The target is a thioesterase domain-containing protein from Micromonosporaceae.

Target sequence: MTPRAGELLEISRTASVQFVRPIMFRVIRTLDWTTYDGWAWLEGYELDAAGDAIARRTVFVQPAGLRRLSPTSPPAHQRTRRRTGTA

Starting minibinder sequence: GYKEVIKKGIRLIDEAEELVKKGEMPQAPLTLGYLYELLYEKKRAMIKAGEDAEPLKKIEKLVMFDILTKKEKEKVLKGIEKVKKALKELQ

Folding the sequences together gives this model.
């Protein structure tokens, strides 16, 4: 499962054993570099607890071990208007 | 300093070399990825502390470009040898 640009991830030891303390990561892109099956290089922003970028970095991870996160809060326009009528 | 990171890096690269030689390629990237993050984290900590992180930056790039962007055993072993040599020179 390939992360997409703009996704917010939690990266933990299930994606790479070094992440004993999980990091929050905003994806810029998955790099198309040759590497081991089941692994990928991701470029993106490491975030602090407040959601602010503290580093732009490239990480070596197993995409199957990544956890996709919801935004910390819905955007204001989505919070007050629910989508209806779409399947 | 980075002396403890170099010592651990040597153990990790030796472990990875053994795994690759045995044909255990699914396990080798776990160890090599750990090595990569270990180098990155120490580099970032040293830069934040105003210390010279260039030796770690050079090794980090070798792990990235000479090992973790390859998948053929022979190329991976050549990259491992470069990283092992570089680590031992800093020991």

Every structure here, and every gain, loss or lack of change, is computed rather than measured.

## Design 1: Thr69Gly

Should replacing the binder's Thr69 with glycine weaken binding? Yes, predicted binding is far worse. In the starting design, which is the first parent, Thr69 on helix 3 rests against target Trp33. Glycine removes that side chain, but the variant cannot be placed reliably on the target, so the cause remains uncertain. The parent is kept.

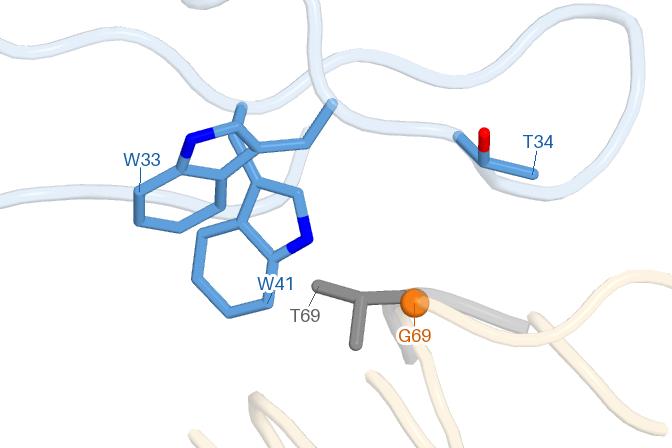
Thr69Gly overlaid on the parent's pose near target Trp33, Thr34 and Trp41, with the old residue gray, the new one orange and target residues blue. These views use one predicted model apiece and draw its polar contacts as dashes; the discussion ignores those that don't recur across predictions.

## Design 2: Tyr40Gln

Does the binder with Tyr40Gln at least match the parent? No, it is predicted to fall far short. Tyr40 on helix 2 lies against target Arg57, whereas the glutamine variant has no dependable bound position. A broad aromatic ring probably supports the arginine better than a small, flexible amide can.

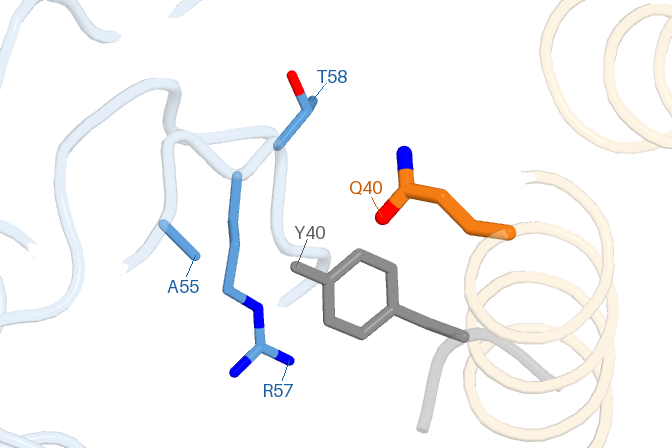
Tyr40Gln with target Ala55, Arg57 and Thr58.

## Design 3: Gly33Tyr

Is Gly33Tyr a help, a hindrance or neither? It is a large hindrance in the prediction. The binder's Gly33, on helix 2, just grazes target Phe60, and with tyrosine there no convincing complex emerges. Glycine may let the helix approach the target closely, leaving no room for a bulky ring.

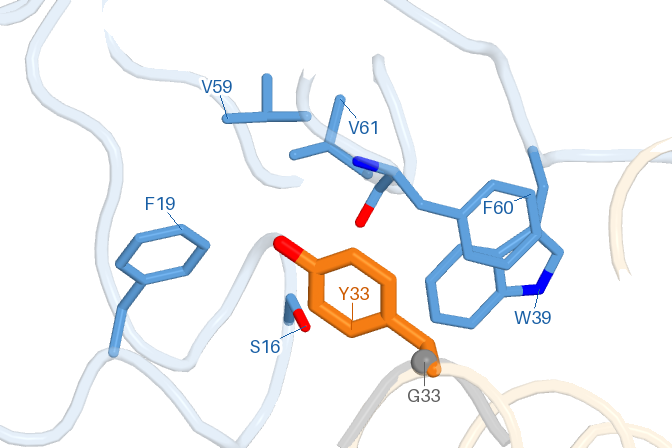
Gly33Tyr overlaid on the parent's pose, near target Phe19, Trp39 and Phe60.

## Design 4: Pro26Arg

Should we expect Pro26Arg to boost binding? Yes, a boost is predicted. Neither proline nor arginine at this binder loop position keeps a consistent contact with the target, so the contacts do not explain the gain. Altered loop flexibility or charge might contribute. This design becomes the parent.

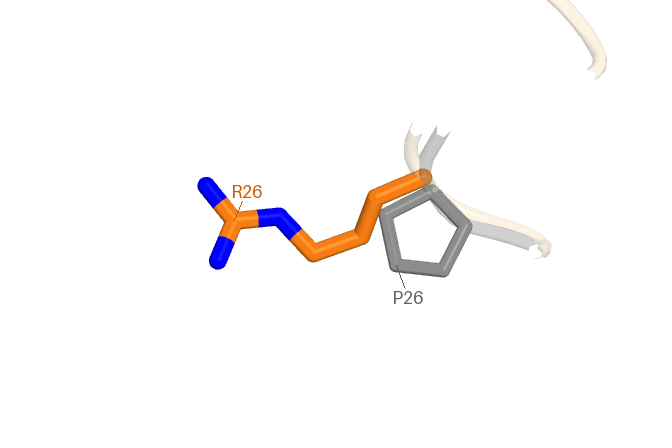
Pro26Arg, with no target residue close enough to draw.

## Design 5: Glu37Tyr and Thr69Trp

Are Glu37Tyr and Thr69Trp together likely to hurt the interaction? Yes, they are predicted to hurt it badly. In the parent, Glu37 on helix 2 forms a salt bridge with target Arg57 and sits against target Gln18 and Phe19, while Thr69 meets target Trp33. The variant has no trustworthy placement. Lost charge pairing or added bulk could be responsible, but the two replacements cannot be separated.

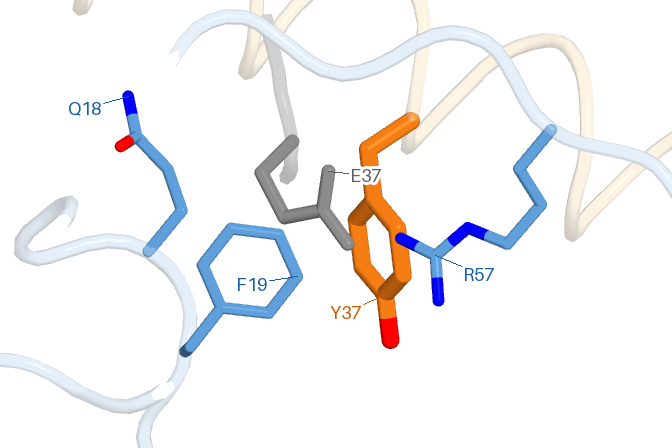
Glu37Tyr with target Gln18, Phe19 and Arg57.

## Design 6: Phe65Ile

Is binding weaker or stronger with Phe65Ile? Neither, as predicted binding is about the same. The binder's Phe65, on helix 3, leans on target Trp33. Isoleucine makes no lasting contact, and binder Met64 also loses touch with target Thr58, so these contacts seem dispensable here. The parent keeps phenylalanine.

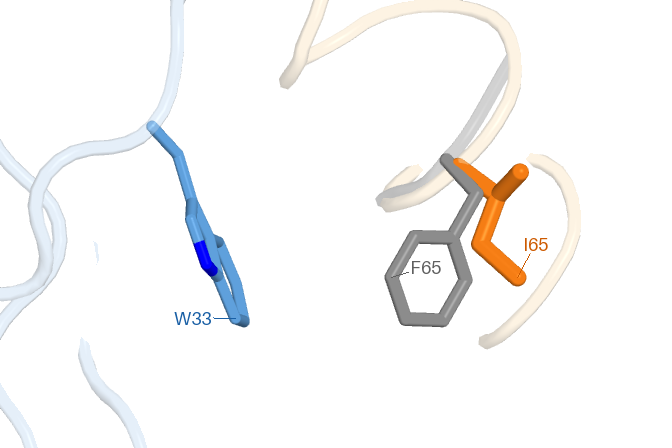
Phe65Ile beside target Trp33.

## Design 7: Thr69Gly

With Arg26 now in the parent, should Thr69Gly make binding worse? No, it is predicted to improve it. Binder residue 69 gives up its packing against target Trp33 and only brushes target Thr34. Hydrogen bonds appear from binder Tyr36 to target Thr58, from the binder's Lys70 backbone to target Tyr36, and from binder Lys71 to the target's Thr35 backbone. Meanwhile binder Pro29 and Met64 lose contact with target Phe60 and Thr58 respectively, and binder Leu68 loses its backbone hydrogen bond to target Trp41.

Glycine may let the end of helix 3 settle differently. The same replacement fares very poorly without Arg26, so its effect depends on the surrounding sequence. This design becomes the parent.

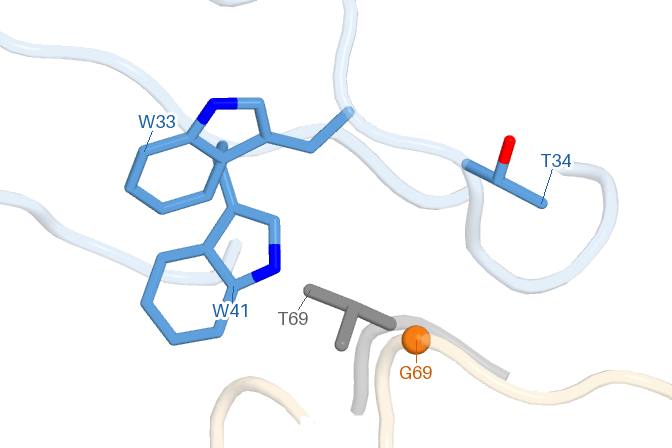
Thr69Gly with target Trp33, Thr34 and Trp41.

## Design 8: Arg44Tyr and Lys70Met

Is the binder with Arg44Tyr and Lys70Met at least as good as the parent? No, it is predicted to fall short. On helix 2, Tyr44 keeps arginine's contact with target Ala55 but trades a salt bridge to target Glu46 for a hydrogen bond to the target's Ile54 backbone. In the binder's loop, Met70 preserves the backbone hydrogen bond to target Tyr36.

Elsewhere, binder Glu41 no longer pairs with target Arg57 or lies near target Glu46, and binder Lys71 stops touching target Tyr36. The lost salt bridges may explain the decline, though neither replacement is tested alone.

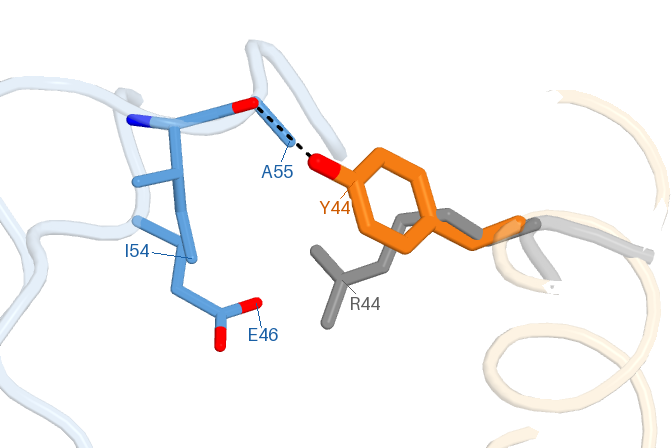
Arg44Tyr with target Glu46, Ile54 and Ala55.

## Design 9: Tyr40His

Does Tyr40His help, hinder or do neither? It greatly hinders predicted binding. Histidine scarcely reaches target Arg57, where tyrosine packs. Binder Val76 gains contact with target Tyr36, but binder Tyr36 loses its hydrogen bond to target Thr58, and binder Lys71 loses its contacts with target Thr35 and Tyr36. Together with the glutamine result, this suggests that position 40 needs tyrosine's larger ring.

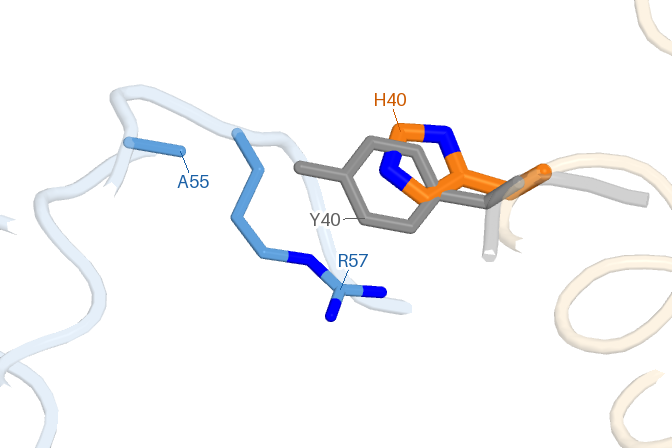
Tyr40His with target Ala55 and Arg57.

## Design 10: Leu19Lys

Is a boost likely from Leu19Lys? No, a decline is predicted. Neither residue at this position on the binder's helix 1 steadily touches the target, so the contacts offer no explanation. Putting a charge in place of a hydrophobic side chain might disturb the binder's own packing.

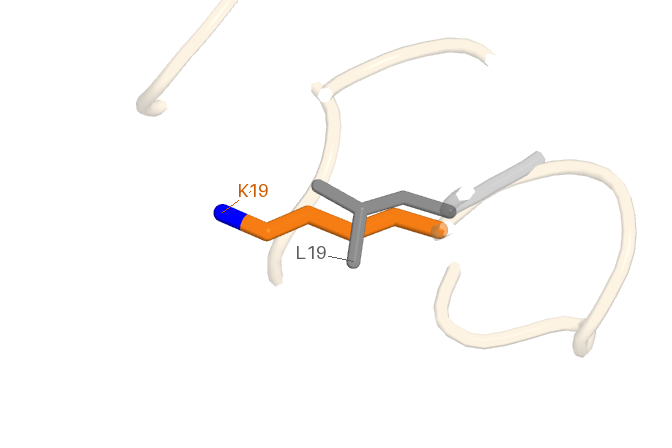
Leu19Lys, with no target residue near enough to show.

## Design 11: Pro29Phe

Is Pro29Phe likely to harm the interaction? No, its predicted strength stays about the same. The binder does sit differently, however. Pro29 on helix 2 nestles against target Tyr36 and Trp39, whereas Phe29 meets target Gly6 and Arg26. The similar outcome therefore does not show that phenylalanine fits the original site. The parent keeps proline.

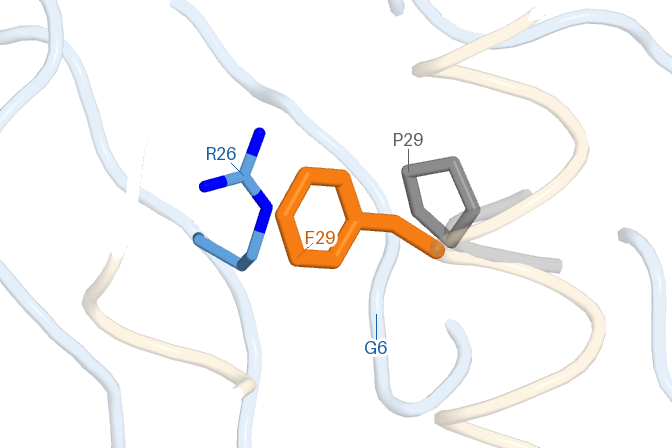
Pro29Phe near target Gly6 and Arg26, with the old binder overlaid on the new pose.

## Design 12: Phe65Tyr and Leu68Asp

Do Phe65Tyr and Leu68Asp make binding weaker or stronger? It is predicted to be far weaker. On the parent's helix 3, Phe65 touches target Trp33, while Leu68 lies among target Tyr36, Trp41 and Phe60 and makes a backbone hydrogen bond to target Thr35. The variant yields no reliable complex. Burying aspartate's charge among aromatic rings is a plausible cause, although that replacement is not isolated.

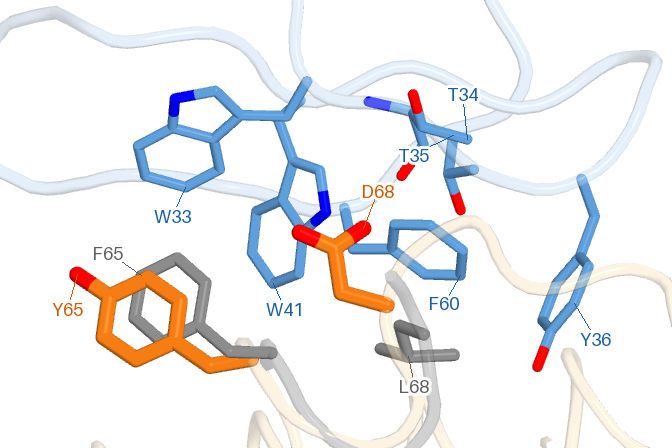
Leu68Asp and Phe65Tyr overlaid on the parent's pose, near target Trp33, Tyr36, Trp41 and Phe60.

## Design 13: Leu30Gln

Should the Leu30Gln variant bind worse than the parent? No, it is expected to bind about equally well. Leu30 on helix 2 rests on target Trp39. Glutamine keeps that contact, touches target Val17 and hydrogen-bonds to its backbone, while binder Val76 reaches target Tyr36. The cost of stripping water from the amide may offset these additions. The parent is unchanged.

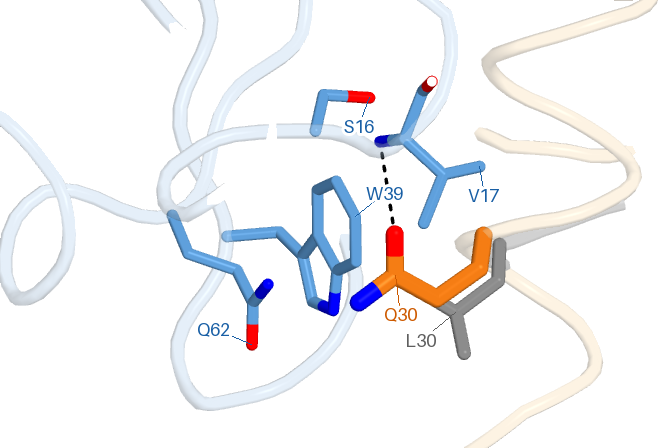
Leu30Gln with target Ser16, Val17, Trp39 and Gln62.

## Design 14: Glu37Arg and Leu68Phe

Does the binder with Glu37Arg and Leu68Phe measure up to the parent? No, it is predicted to be far worse. Its bound position is too uncertain to assign new contacts. Arg37 would replace the salt bridge to target Arg57 with a like charge, and Phe68 might crowd target Tyr36, Trp41 and Phe60, where leucine fits. Either or both could account for the drop.

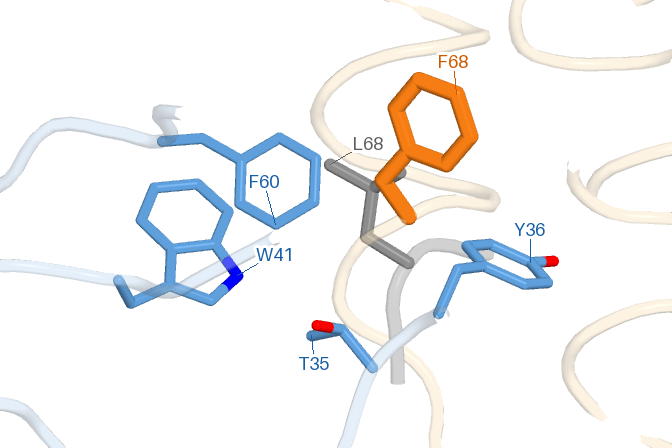
Leu68Phe with target Thr35, Tyr36, Trp41 and Phe60.

## Design 15: Leu30Gln and Glu41Gln

Are Leu30Gln and Glu41Gln together a help, a hindrance or neither? They are a predicted help. Binder Gln30 again keeps target Trp39 and adds packing and a hydrogen bond at target Val17, and binder Val76 again meets target Tyr36. On helix 2, Glu41 forms a salt bridge with target Arg57 but also lies near the negative target Glu46, whereas Gln41 only skims both.

Since Leu30Gln alone is neutral, the gain points to Glu41Gln, at least alongside Gln30. Relieving the repulsion may outweigh losing the salt bridge. Both replacements are carried into the new parent.

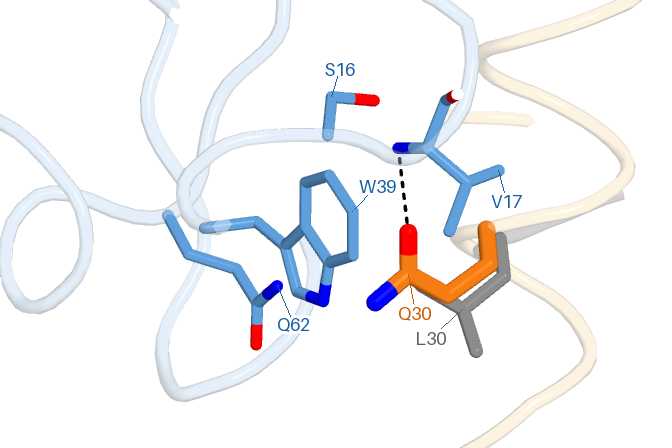
The Leu30Gln part of the pair, with target Ser16, Val17, Trp39 and Gln62.

## Design 16: Pro29Lys

Can we expect Pro29Lys to strengthen binding? No, a steep decline is predicted. The binder's Pro29 lies against target Tyr36 and Trp39, while the lysine variant finds no credible placement. These aromatic rings probably suit compact, nonpolar proline better than a long, charged chain. The repositioning seen with phenylalanine is also consistent with limited room.

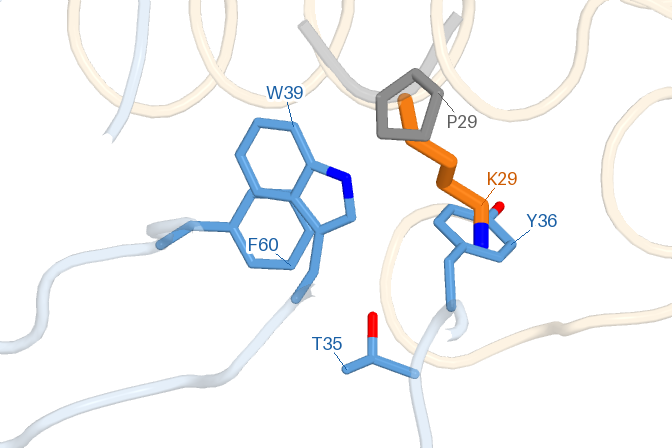
Pro29Lys overlaid on the parent's pose, near target Thr35, Tyr36, Trp39 and Phe60.

## Design 17: Phe65Tyr and Lys71Gln

Are Phe65Tyr and Lys71Gln likely to hurt the interaction? Yes, predicted binding is worse. Binder Tyr65 still meets target Trp33. In the binder's loop, Gln71 keeps target Thr34 and adds target Thr35, but lacks lysine's salt bridge to target Asp37.

Target Tyr36 loses its contacts with binder Ile67, Lys70 and Val76 and meets binder Ala28 and Leu32 instead, while binder Met64 regains target Thr58. The missing charge pair may matter, but neither replacement can be blamed alone. The parent is kept.

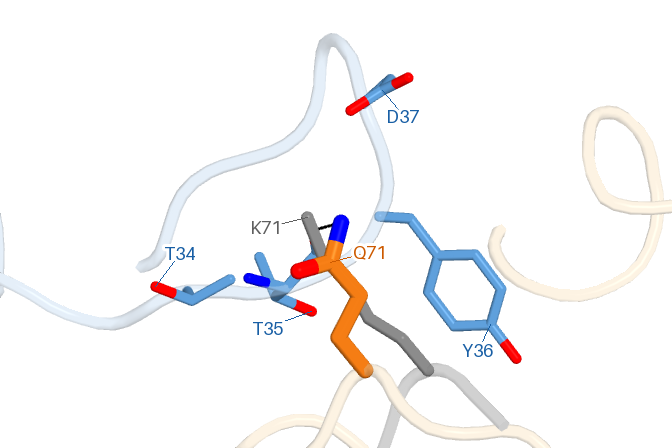
Lys71Gln with target Thr34, Thr35, Tyr36 and Asp37.

## The final design and the target's preferences

The best overall is design 15, which carries Pro26Arg, Leu30Gln, Glu41Gln and Thr69Gly. It is predicted to bind far better than the starting design, and its interface is modelled with confidence.

Final sequence: GYKEVIKKGIRLIDEAEELVKKGEMRQAPQTLGYLYELLYQKKRAMIKAGEDAEPLKKIEKLVMFDILGKKEKEKVLKGIEKVKKALKELQ

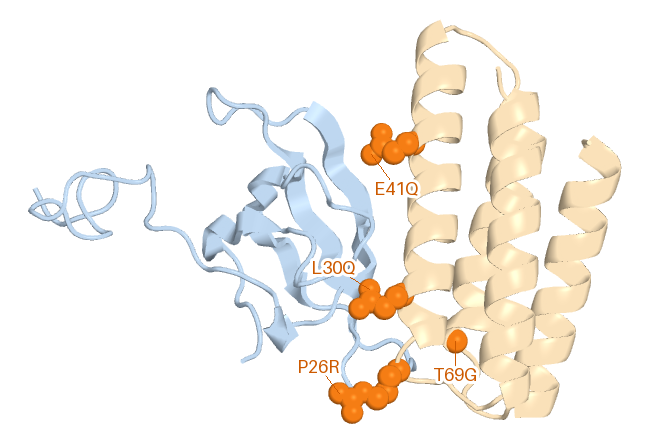
The whole final complex, with the target pale blue, the binder pale orange and side chains that differ from the start as orange spheres.

The predictions favor a binder whose helices 2 and 3 cover the target's aromatic residues with well-fitted, largely nonpolar side chains. Binder Pro29 meets target Tyr36 and Trp39, binder Leu68 sits among target Tyr36, Trp41 and Phe60, and binder Tyr36 and Met64 both rest on target Trp41. On the binder, tyrosine is preferred at position 40, against target Arg57, and glycine at 33. Position 30 accepts leucine or glutamine, and 65 accepts phenylalanine or isoleucine.

The favored designs also match the target's charges, pairing binder Glu37 with target Arg57, binder Arg44 with target Glu46, and binder Lys71 with target Asp37. Two binder preferences are shown only in context: neutral glutamine at 41 alongside Gln30, and glycine at 69 alongside Arg26.

In the binder, the predictions argue against a bulky ring at 33, smaller polar residues at 40, and lysine at 19 or 29. More tentatively, because the evidence comes from paired replacements, they discourage removing or reversing the matched charges and putting a charge or a larger ring at 68.